A binder for this site has to cover exposed leucines while accommodating the arginines, lysines and acidic side chains around them. The surface is mostly helical and belongs to an HTH merR-type domain-containing protein from Lactobacillales.

The target sequence: MSERELRRNLAILPIGTVRELTLLTDRQIRYYEKNNLVHPERGKGGQRRFSLYDVDQLLKIKDYLEAGDSIKDIQEIFAKQQRKAQEKHNSQDALRRSLQSEFAKIGRFGVK

The starting binder, a nanobody: EVQLVESGGGLVQPGGSLTLSCAASGFTFSPDLMAWYRQAPGKKRELVAGVFVSGTTNYMDSVKGRFTISRDNAKNSVYLQMNSLRAEDTAVYYCAAYVSLPGLIEYWGQGTLVTVSS

This is the structural model for those sequences.
């Protein structure tokens, strides 16, 4: 995961900003959280804190519902997307390990 | 220095079309979210449309089907294609870019005026 992706996942946004960016109501946002479609963190005062990744996910939920998908359908769609992302990450790690092994065989280059 | 520069505003008749452009400079990577806002005289600023670096879009209900937001991540530019314009679309349109760092950083352009009048 790149540094930029890690920063996009930082849970820093209050629910007011999320409402502005998504045009969703508090009730809609809480309903999606209850159904495990978005996972905001809690700040020290117990308030919900969201990432920009969470905002993007909320907009995708909105689009899927408008397309006629049920909450259960969306849960399955998100689960499939998570598996695909994990498979890509594992492949990148395998490639990284393979390159490191090949450089170890050849020895080091350009070291003073 | 980050700068957002809007262009493409002007006077247009009802039913007409305009394309707004926003050129962003000074970013080392594409902003996470780019958006268009508008503010009519005496009214609060409102979100018109947004587009994430992933391509996900959002529109206010009154422009859905008439306006199309798009972005070019290579140029760090965002566009708003406005079709079937109405008098109620008259406003100053602002480009915004959002970057998630420690805290949310918001960047704003100077605005471009769109007037829809016969």
């Amino acid at each position: 995961m790149s540094e930029r992706e890690l920063r996009r996942n930082l849970a820093i946004l209050p629910i007011g900003t999320v409402r502005e960016l998504t045009l969703l109501t508090d009730r809609q946002i809480r309903y999606y959280e209850k159904n495990n479609l978005v996972h905001p963190e809690r700040g020290k005062g117990g308030q919900r804190r969201f990432s920009l990744y969470d905002v993007d996910q909320l907009l995708k939920i909105k689009d899927y519902l408008e397309a006629g998908d049920s909450i259960k359908d969306i849960q399955e769609i998100f689960a499939k997307q998570q598996r695909k992302a994990q498979e890509k990450h594992n492949s990148q790690d395998a490639l990284r390990r393979s390159l490191q092994s090949e450089f170890a065989k050849i020895g080091r280059f350009g070291v003073k | 220095e980050v700068q957002l520069v809007e262009s493409g505003g002007g006077l247009v008749q009802p039913g007409g079309s305009l394309t707004l452009s926003c050129a962003a400079s000074g970013f080392t990577f594409s902003p996470d979210l780019m958006a268009w806002y508008r503010q009519a005289p005496g009214k609060k600023r409102e979100l018109v449309a947004g587009v994430f670096v992933s391509g996900t879009t959002n529109y206010m209900d009154s422009v859905k089907g008439r306006f199309t937001i798009s972005r070019d991540n290579a140029k760090n530019s965002v566009y708003l294609q406005m079709n079937s314009l109405r008098a109620e679309d008259t406003a100053v349109y602002y480009c915004a870019a959002y970057v998630s760092l420690p805290g949310l950083i918001e960047y704003w352009g100077q605005g471009t005026l769109v007037t829809v009048s016969s």

Residues are numbered sequentially along each chain, not by an antibody scheme. All structures and outcomes here are computed, and none is measured at the bench.

The starting nanobody is the first working design. One variant puts aspartate in place of its Asn58 and phenylalanine in place of Leu101. Asn58, in the CDR2 loop, hydrogen-bonds to the target's Lys62 and Leu21 backbone and rests on its Leu59; Leu101, in CDR3, touches target Arg7. The pair ranks far worse. No reliable bound structure emerges, and neither change can be singled out.

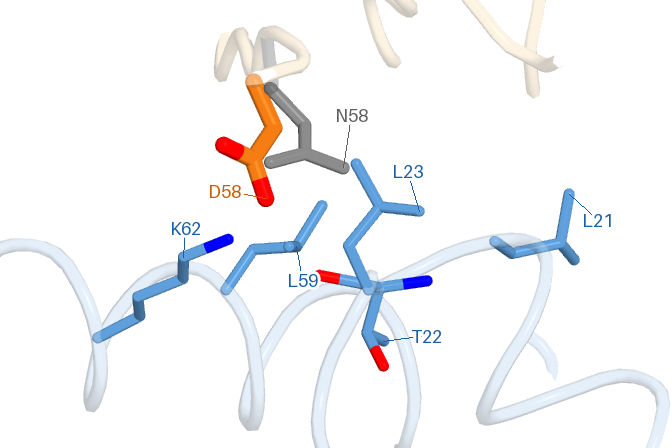
Aspartate (orange) in place of Asn58 (gray), overlaid on the earlier pose near target Leu21 and Lys62 (blue). Dashes in these pictures mark polar contacts in a single prediction; the discussion ignores those that don't recur across predictions.

Next comes isoleucine in place of Phe29, a CDR1 residue lying against target Arg4. The ranking is essentially unchanged, so the working design stays. Isoleucine touches target Arg7 instead, perhaps an even trade.

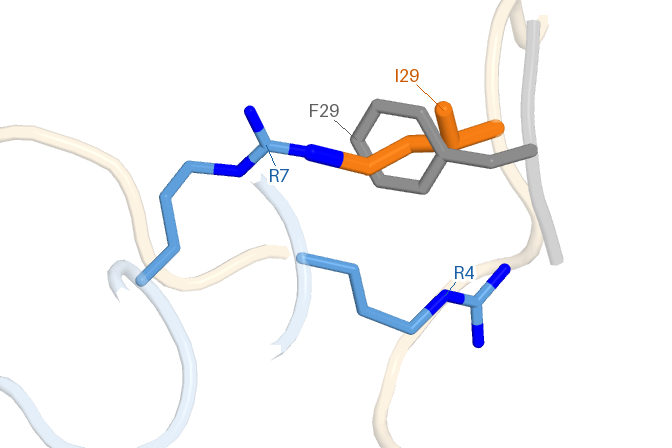
Isoleucine in place of Phe29, with target Arg4 and Arg7.

Leucine in place of Asn58 puts a hydrocarbon where an amide bonds to target Leu21 and Lys62. This is predicted to weaken binding greatly, and the nanobody cannot be placed with confidence. Leucine is similar in size, so the missing hydrogen bonds are the likely cause.

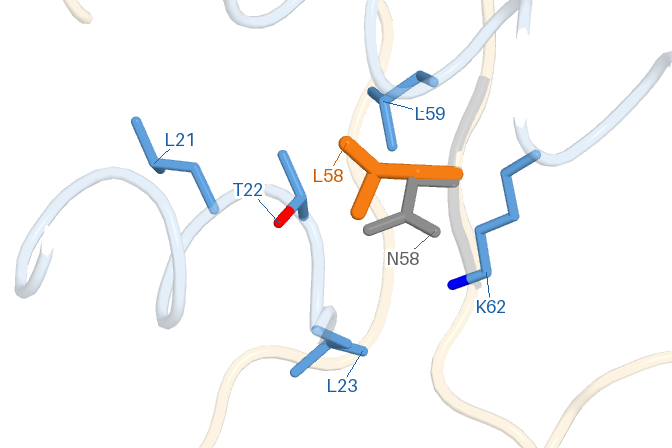
Leucine in place of Asn58, overlaid on the earlier pose near target Leu21 and Lys62.

Alanine in place of Thr56 trims a CDR2 side chain that hydrogen-bonds to target Asp56 and touches target Leu59. The variant badly underperforms in silico, with no dependable pose. The target's carboxylate probably needs that hydroxyl as a partner.

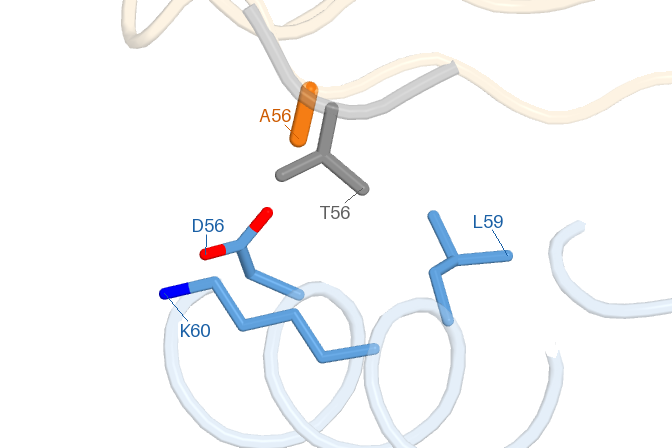
Alanine in place of Thr56, with target Asp56 and Leu59.

In CDR1, Asp32 forms salt bridges with the target's Arg4 and Arg8 and touches its Leu52. Glutamine in place of Asp32 ranks worse and leaves the complex uncertain. A neutral amide presumably attracts the arginines less than a carboxylate does.

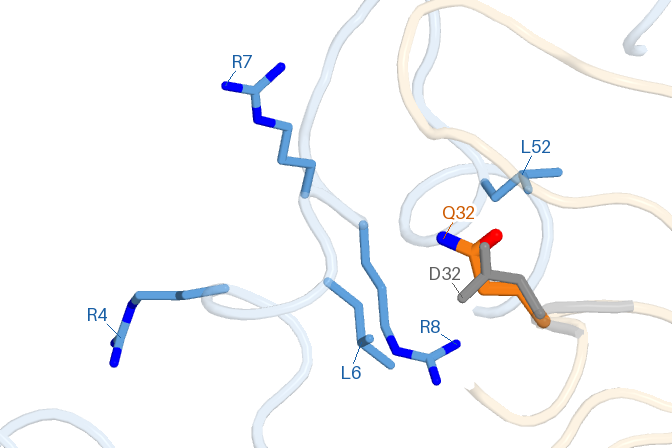
Glutamine in place of Asp32, with target Arg4, Arg8 and Leu52.

Two CDR3 changes come together: valine in place of Tyr98, which covers target Leu21, and glutamine in place of Leu101, beside target Arg7. The combination is computed to be unfavorable and yields no trustworthy structure. Either change could cost nonpolar contact.

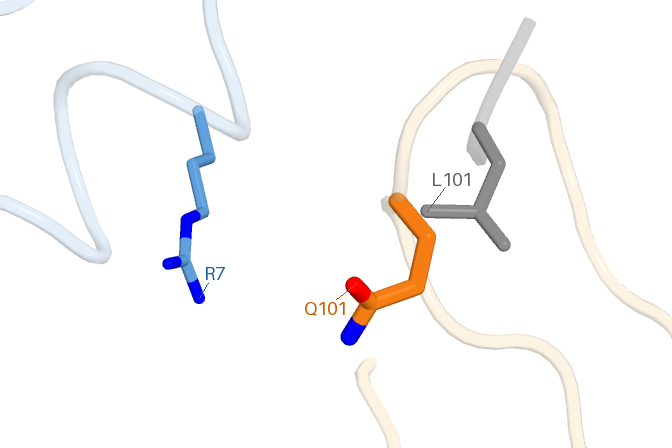
Glutamine in place of Leu101, with target Arg7.

Glutamine in place of Pro31 alters a CDR1 residue that only grazes target Arg4. Predicted binding is about the same, and the change is not kept. Glutamine finds no lasting partner, consistent with a peripheral position.

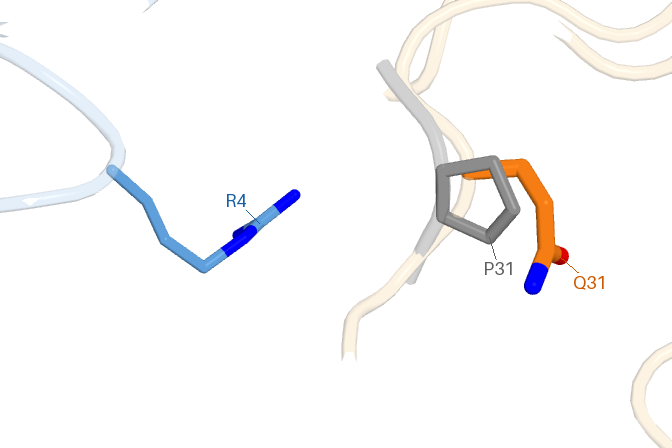
Glutamine in place of Pro31, with target Arg4.

Another variant has aspartate in place of Thr56 and histidine in place of Ser100. The threonine bonds to target Asp56, while the CDR3 serine bonds to the target's Arg7 backbone and touches its Leu52. The result ranks far worse, with the binding geometry unresolved. Repulsion between acids and crowding by histidine are both plausible.

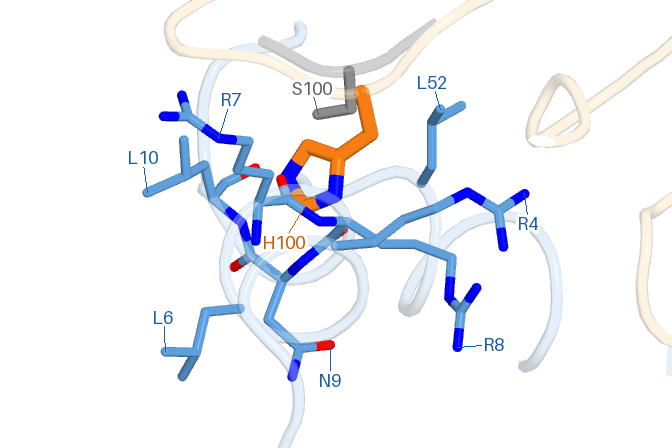
Histidine in place of Ser100, overlaid on the earlier pose near target Arg7 and Leu52.

Glutamate goes in place of both Phe29, next to target Arg4, and Asn58, the partner of target Leu21 and Lys62. This is computed to be strongly unfavorable, and no clear pose results. Despite the nearby positive charges, glutamate may suit position 58 poorly because it cannot donate a hydrogen bond, though the other change could contribute.

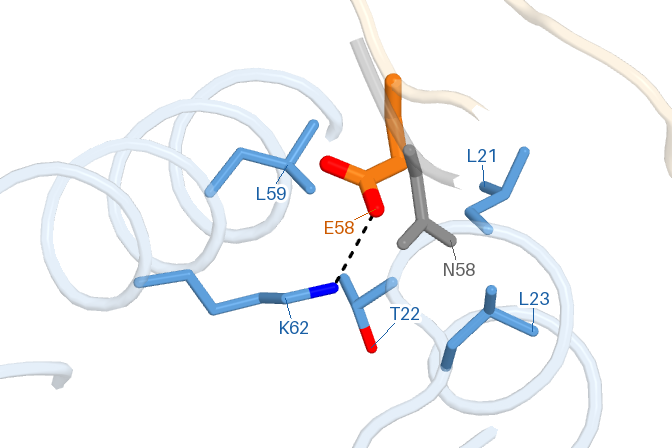
Glutamate in place of Asn58, with target Leu21, Leu59 and Lys62.

Phe52 in CDR2 nestles among the target's Leu52, Val55, Asp56 and Leu59. Tyrosine in place of Phe52 is predicted to weaken binding sharply, and the complex loses definition. This largely nonpolar patch may have no room for the added hydroxyl.

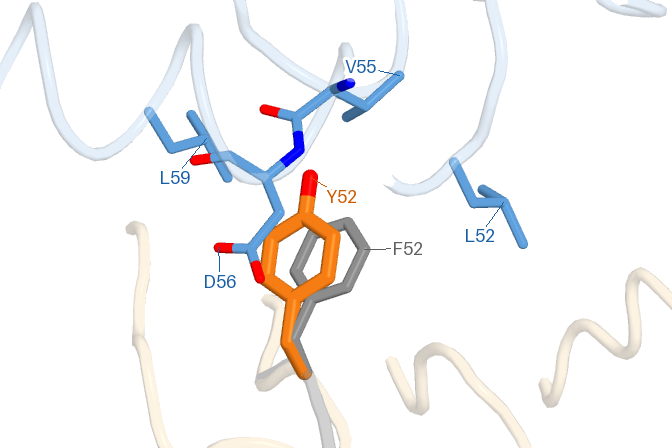
Tyrosine in place of Phe52, overlaid on the earlier pose near target Leu52, Val55, Asp56 and Leu59.

Glycine in place of Asp32 removes the side chain bridging target Arg4 and Arg8. It underperforms in silico, with no convincing placement. Lost charge is again a likely reason, possibly compounded by a floppier loop.

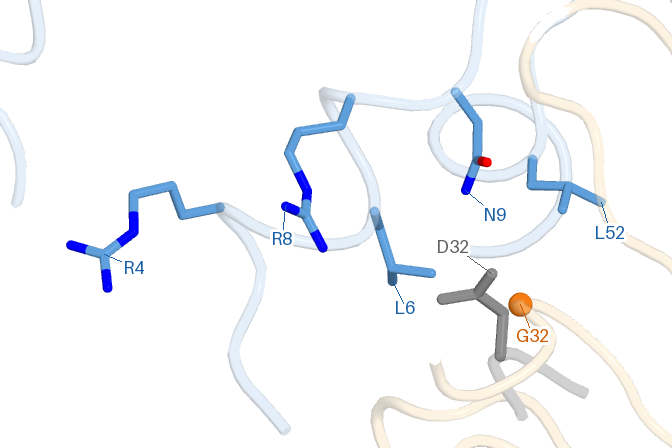
Glycine in place of Asp32, with target Arg4, Arg8 and Leu52.

Glutamate in place of Asp32 lengthens that same arginine-binding acid by one carbon. It ranks better and becomes the working design. Glu32 still touches target Leu52, but this model lacks both salt bridges and the bond from the binder's Ser30 backbone to target Arg4. The contacts do not explain the gain.

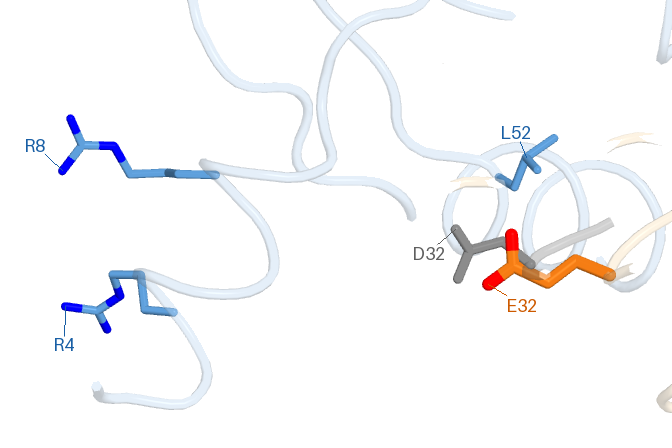
Glutamate in place of Asp32, with target Arg4, Arg8 and Leu52.

Tryptophan in place of Thr28 enlarges a CDR1 residue with no regular target contact. It ranks worse than the new working design. Its pose is uncertain, and the contacts offer no reason.

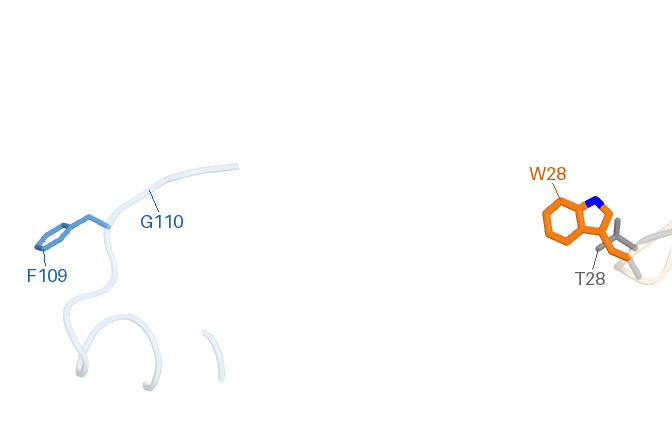
Tryptophan in place of Thr28, with target Phe109 and Gly110.

Histidine in place of the unengaged Thr28 accompanies leucine in place of Glu32, which leans on target Leu52. Together they are computed to be highly unfavorable, giving no settled complex. Losing the acid would fit earlier results, but position 28 is also sensitive.

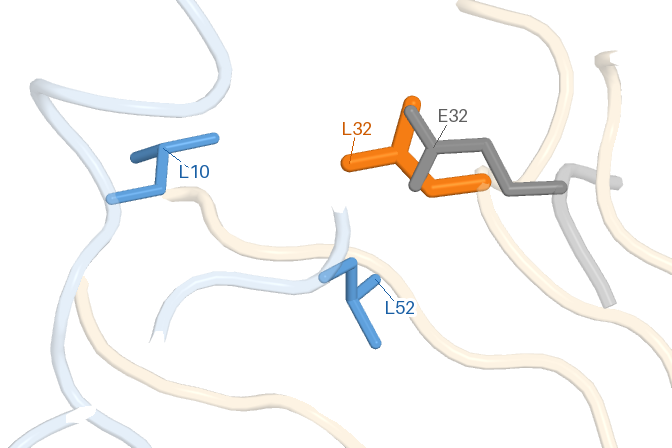
Leucine in place of Glu32, with target Leu10 and Leu52.

Phenylalanine in place of Glu32, again beside target Leu52, is paired with methionine in place of Gly103, a CDR3 residue that skims target Ile12. This variant ranks far worse and cannot be positioned reliably. Lost charge or added bulk in either loop could be responsible.

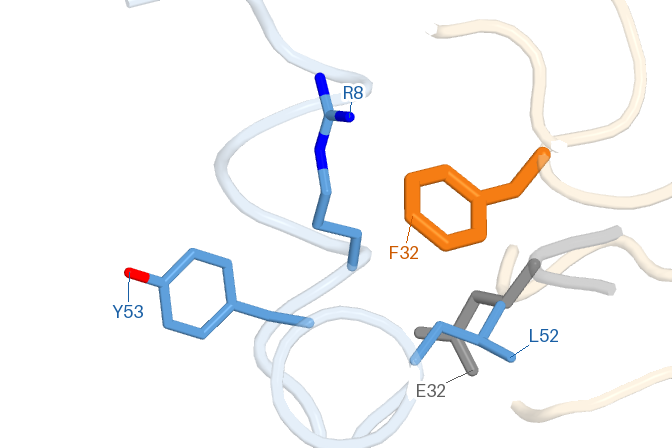
Phenylalanine in place of Glu32, with target Arg8, Leu52 and Tyr53.

In CDR2, methionine goes in place of Phe52, on the target's Leu52-to-Leu59 patch, and threonine in place of Ser54, which hydrogen-bonds to target Asp56. The pair is predicted to strengthen binding greatly, and both join the working design. Met52 touches the target's Asp56 and Leu59, giving up its Leu52 and Val55. Thr54 keeps the hydrogen bond and also presses against that aspartate. A flexible chain and an extra methyl may let the loop fit more snugly, although the credit cannot be divided.

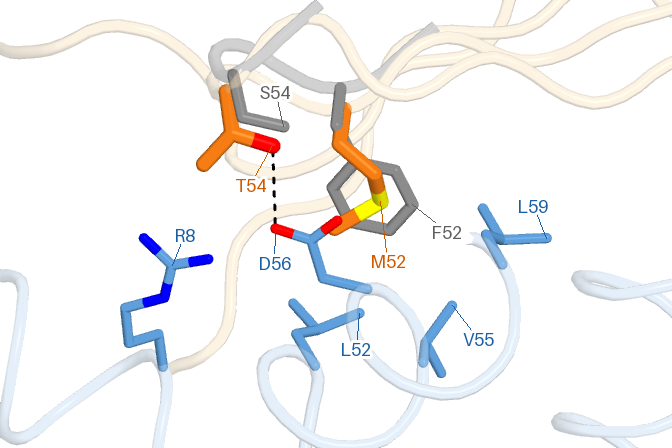
Methionine in place of Phe52 and threonine in place of Ser54, with target Leu52, Val55, Asp56 and Leu59.

In this working design, Glu32 forms a salt bridge with target Arg8 and touches target Leu52. Arginine in place of Glu32 underperforms severely in silico, leaving no credible pose. The reversed charge probably repels the target's arginines.

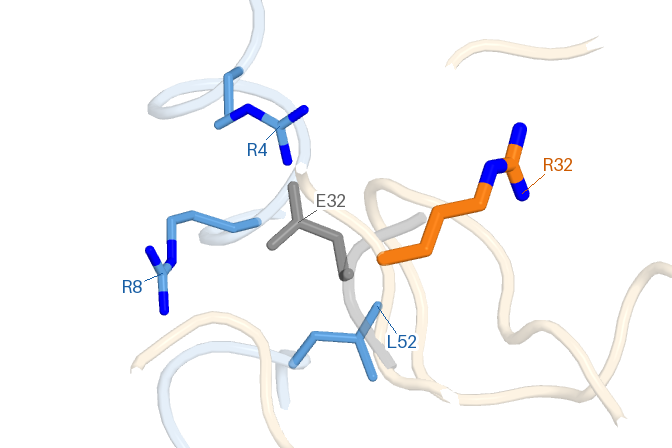
Arginine in place of Glu32, overlaid on the earlier pose near target Arg4, Arg8 and Leu52.

Tyrosine in place of Val53 enlarges a CDR2 residue that just brushes target Arg4. The change is computed to be favorable and is kept. Tyr53 lies against that arginine, plausibly because a broad aromatic ring suits its long, flat-tipped side chain. Elsewhere, binder Phe29 gains contact with target Glu3 and binder Thr56 with target Lys60, while binder Ser100 leaves target Leu52.

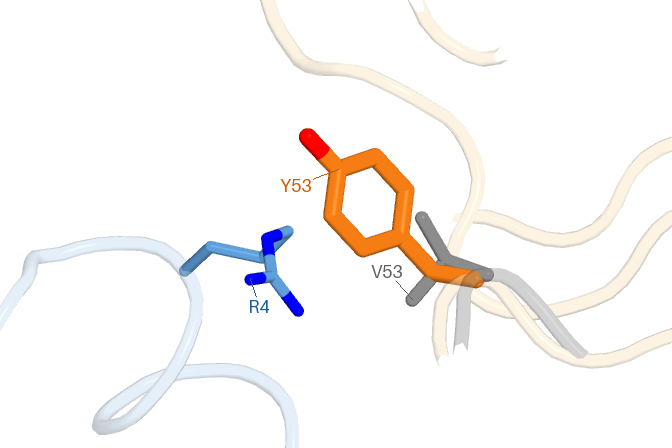
Tyrosine in place of Val53, with target Arg4.

That variant is the best overall. Carrying Glu32, Met52, Tyr53 and Thr54, it ranks far better than the start and has a confidently predicted interface.

Its sequence: EVQLVESGGGLVQPGGSLTLSCAASGFTFSPELMAWYRQAPGKKRELVAGVMYTGTTNYMDSVKGRFTISRDNAKNSVYLQMNSLRAEDTAVYYCAAYVSLPGLIEYWGQGTLVTVSS

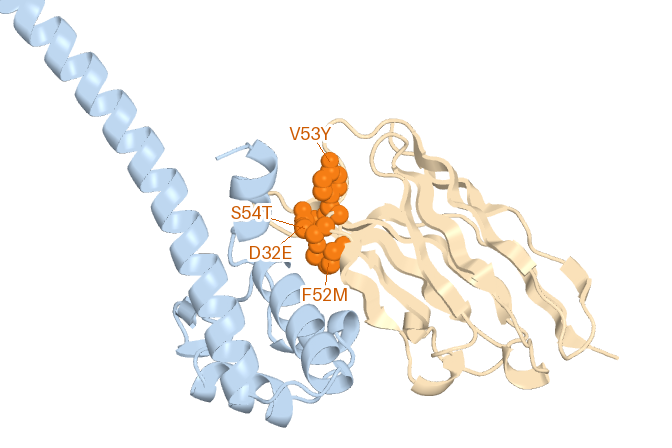
The final complex, with the target pale blue, the binder pale orange and the changed side chains as orange spheres.

The predictions favor a binder whose CDR2 combines hydrogen bonding with close packing. Thr54 and Thr56 offer hydroxyls to target Asp56, and Asn58 offers an amide to the target's Lys62 and the backbone of its Leu21 and Thr22. Flexible, nonpolar Met52 is favored in combination with Thr54, as is aromatic Tyr53 against target Arg4. Binder position 32 calls for an acid, preferably glutamate, which bridges target Arg4 and Arg8 in the final model despite lying near the like charge of target Asp56.

Other modelled contacts are never tested alone. The binder's Leu33, Leu47 and Tyr98 cover target Leu21, its Ser100 bonds to target Arg7, and its Lys64 pairs with target Glu66. Binder positions 29 and 31 each tolerate the one change tried in isolation. The predictions argue against neutral or positive residues at binder position 32, against losing the hydroxyl at 56 or the amide at 58, and against tyrosine at 52 or tryptophan at 28.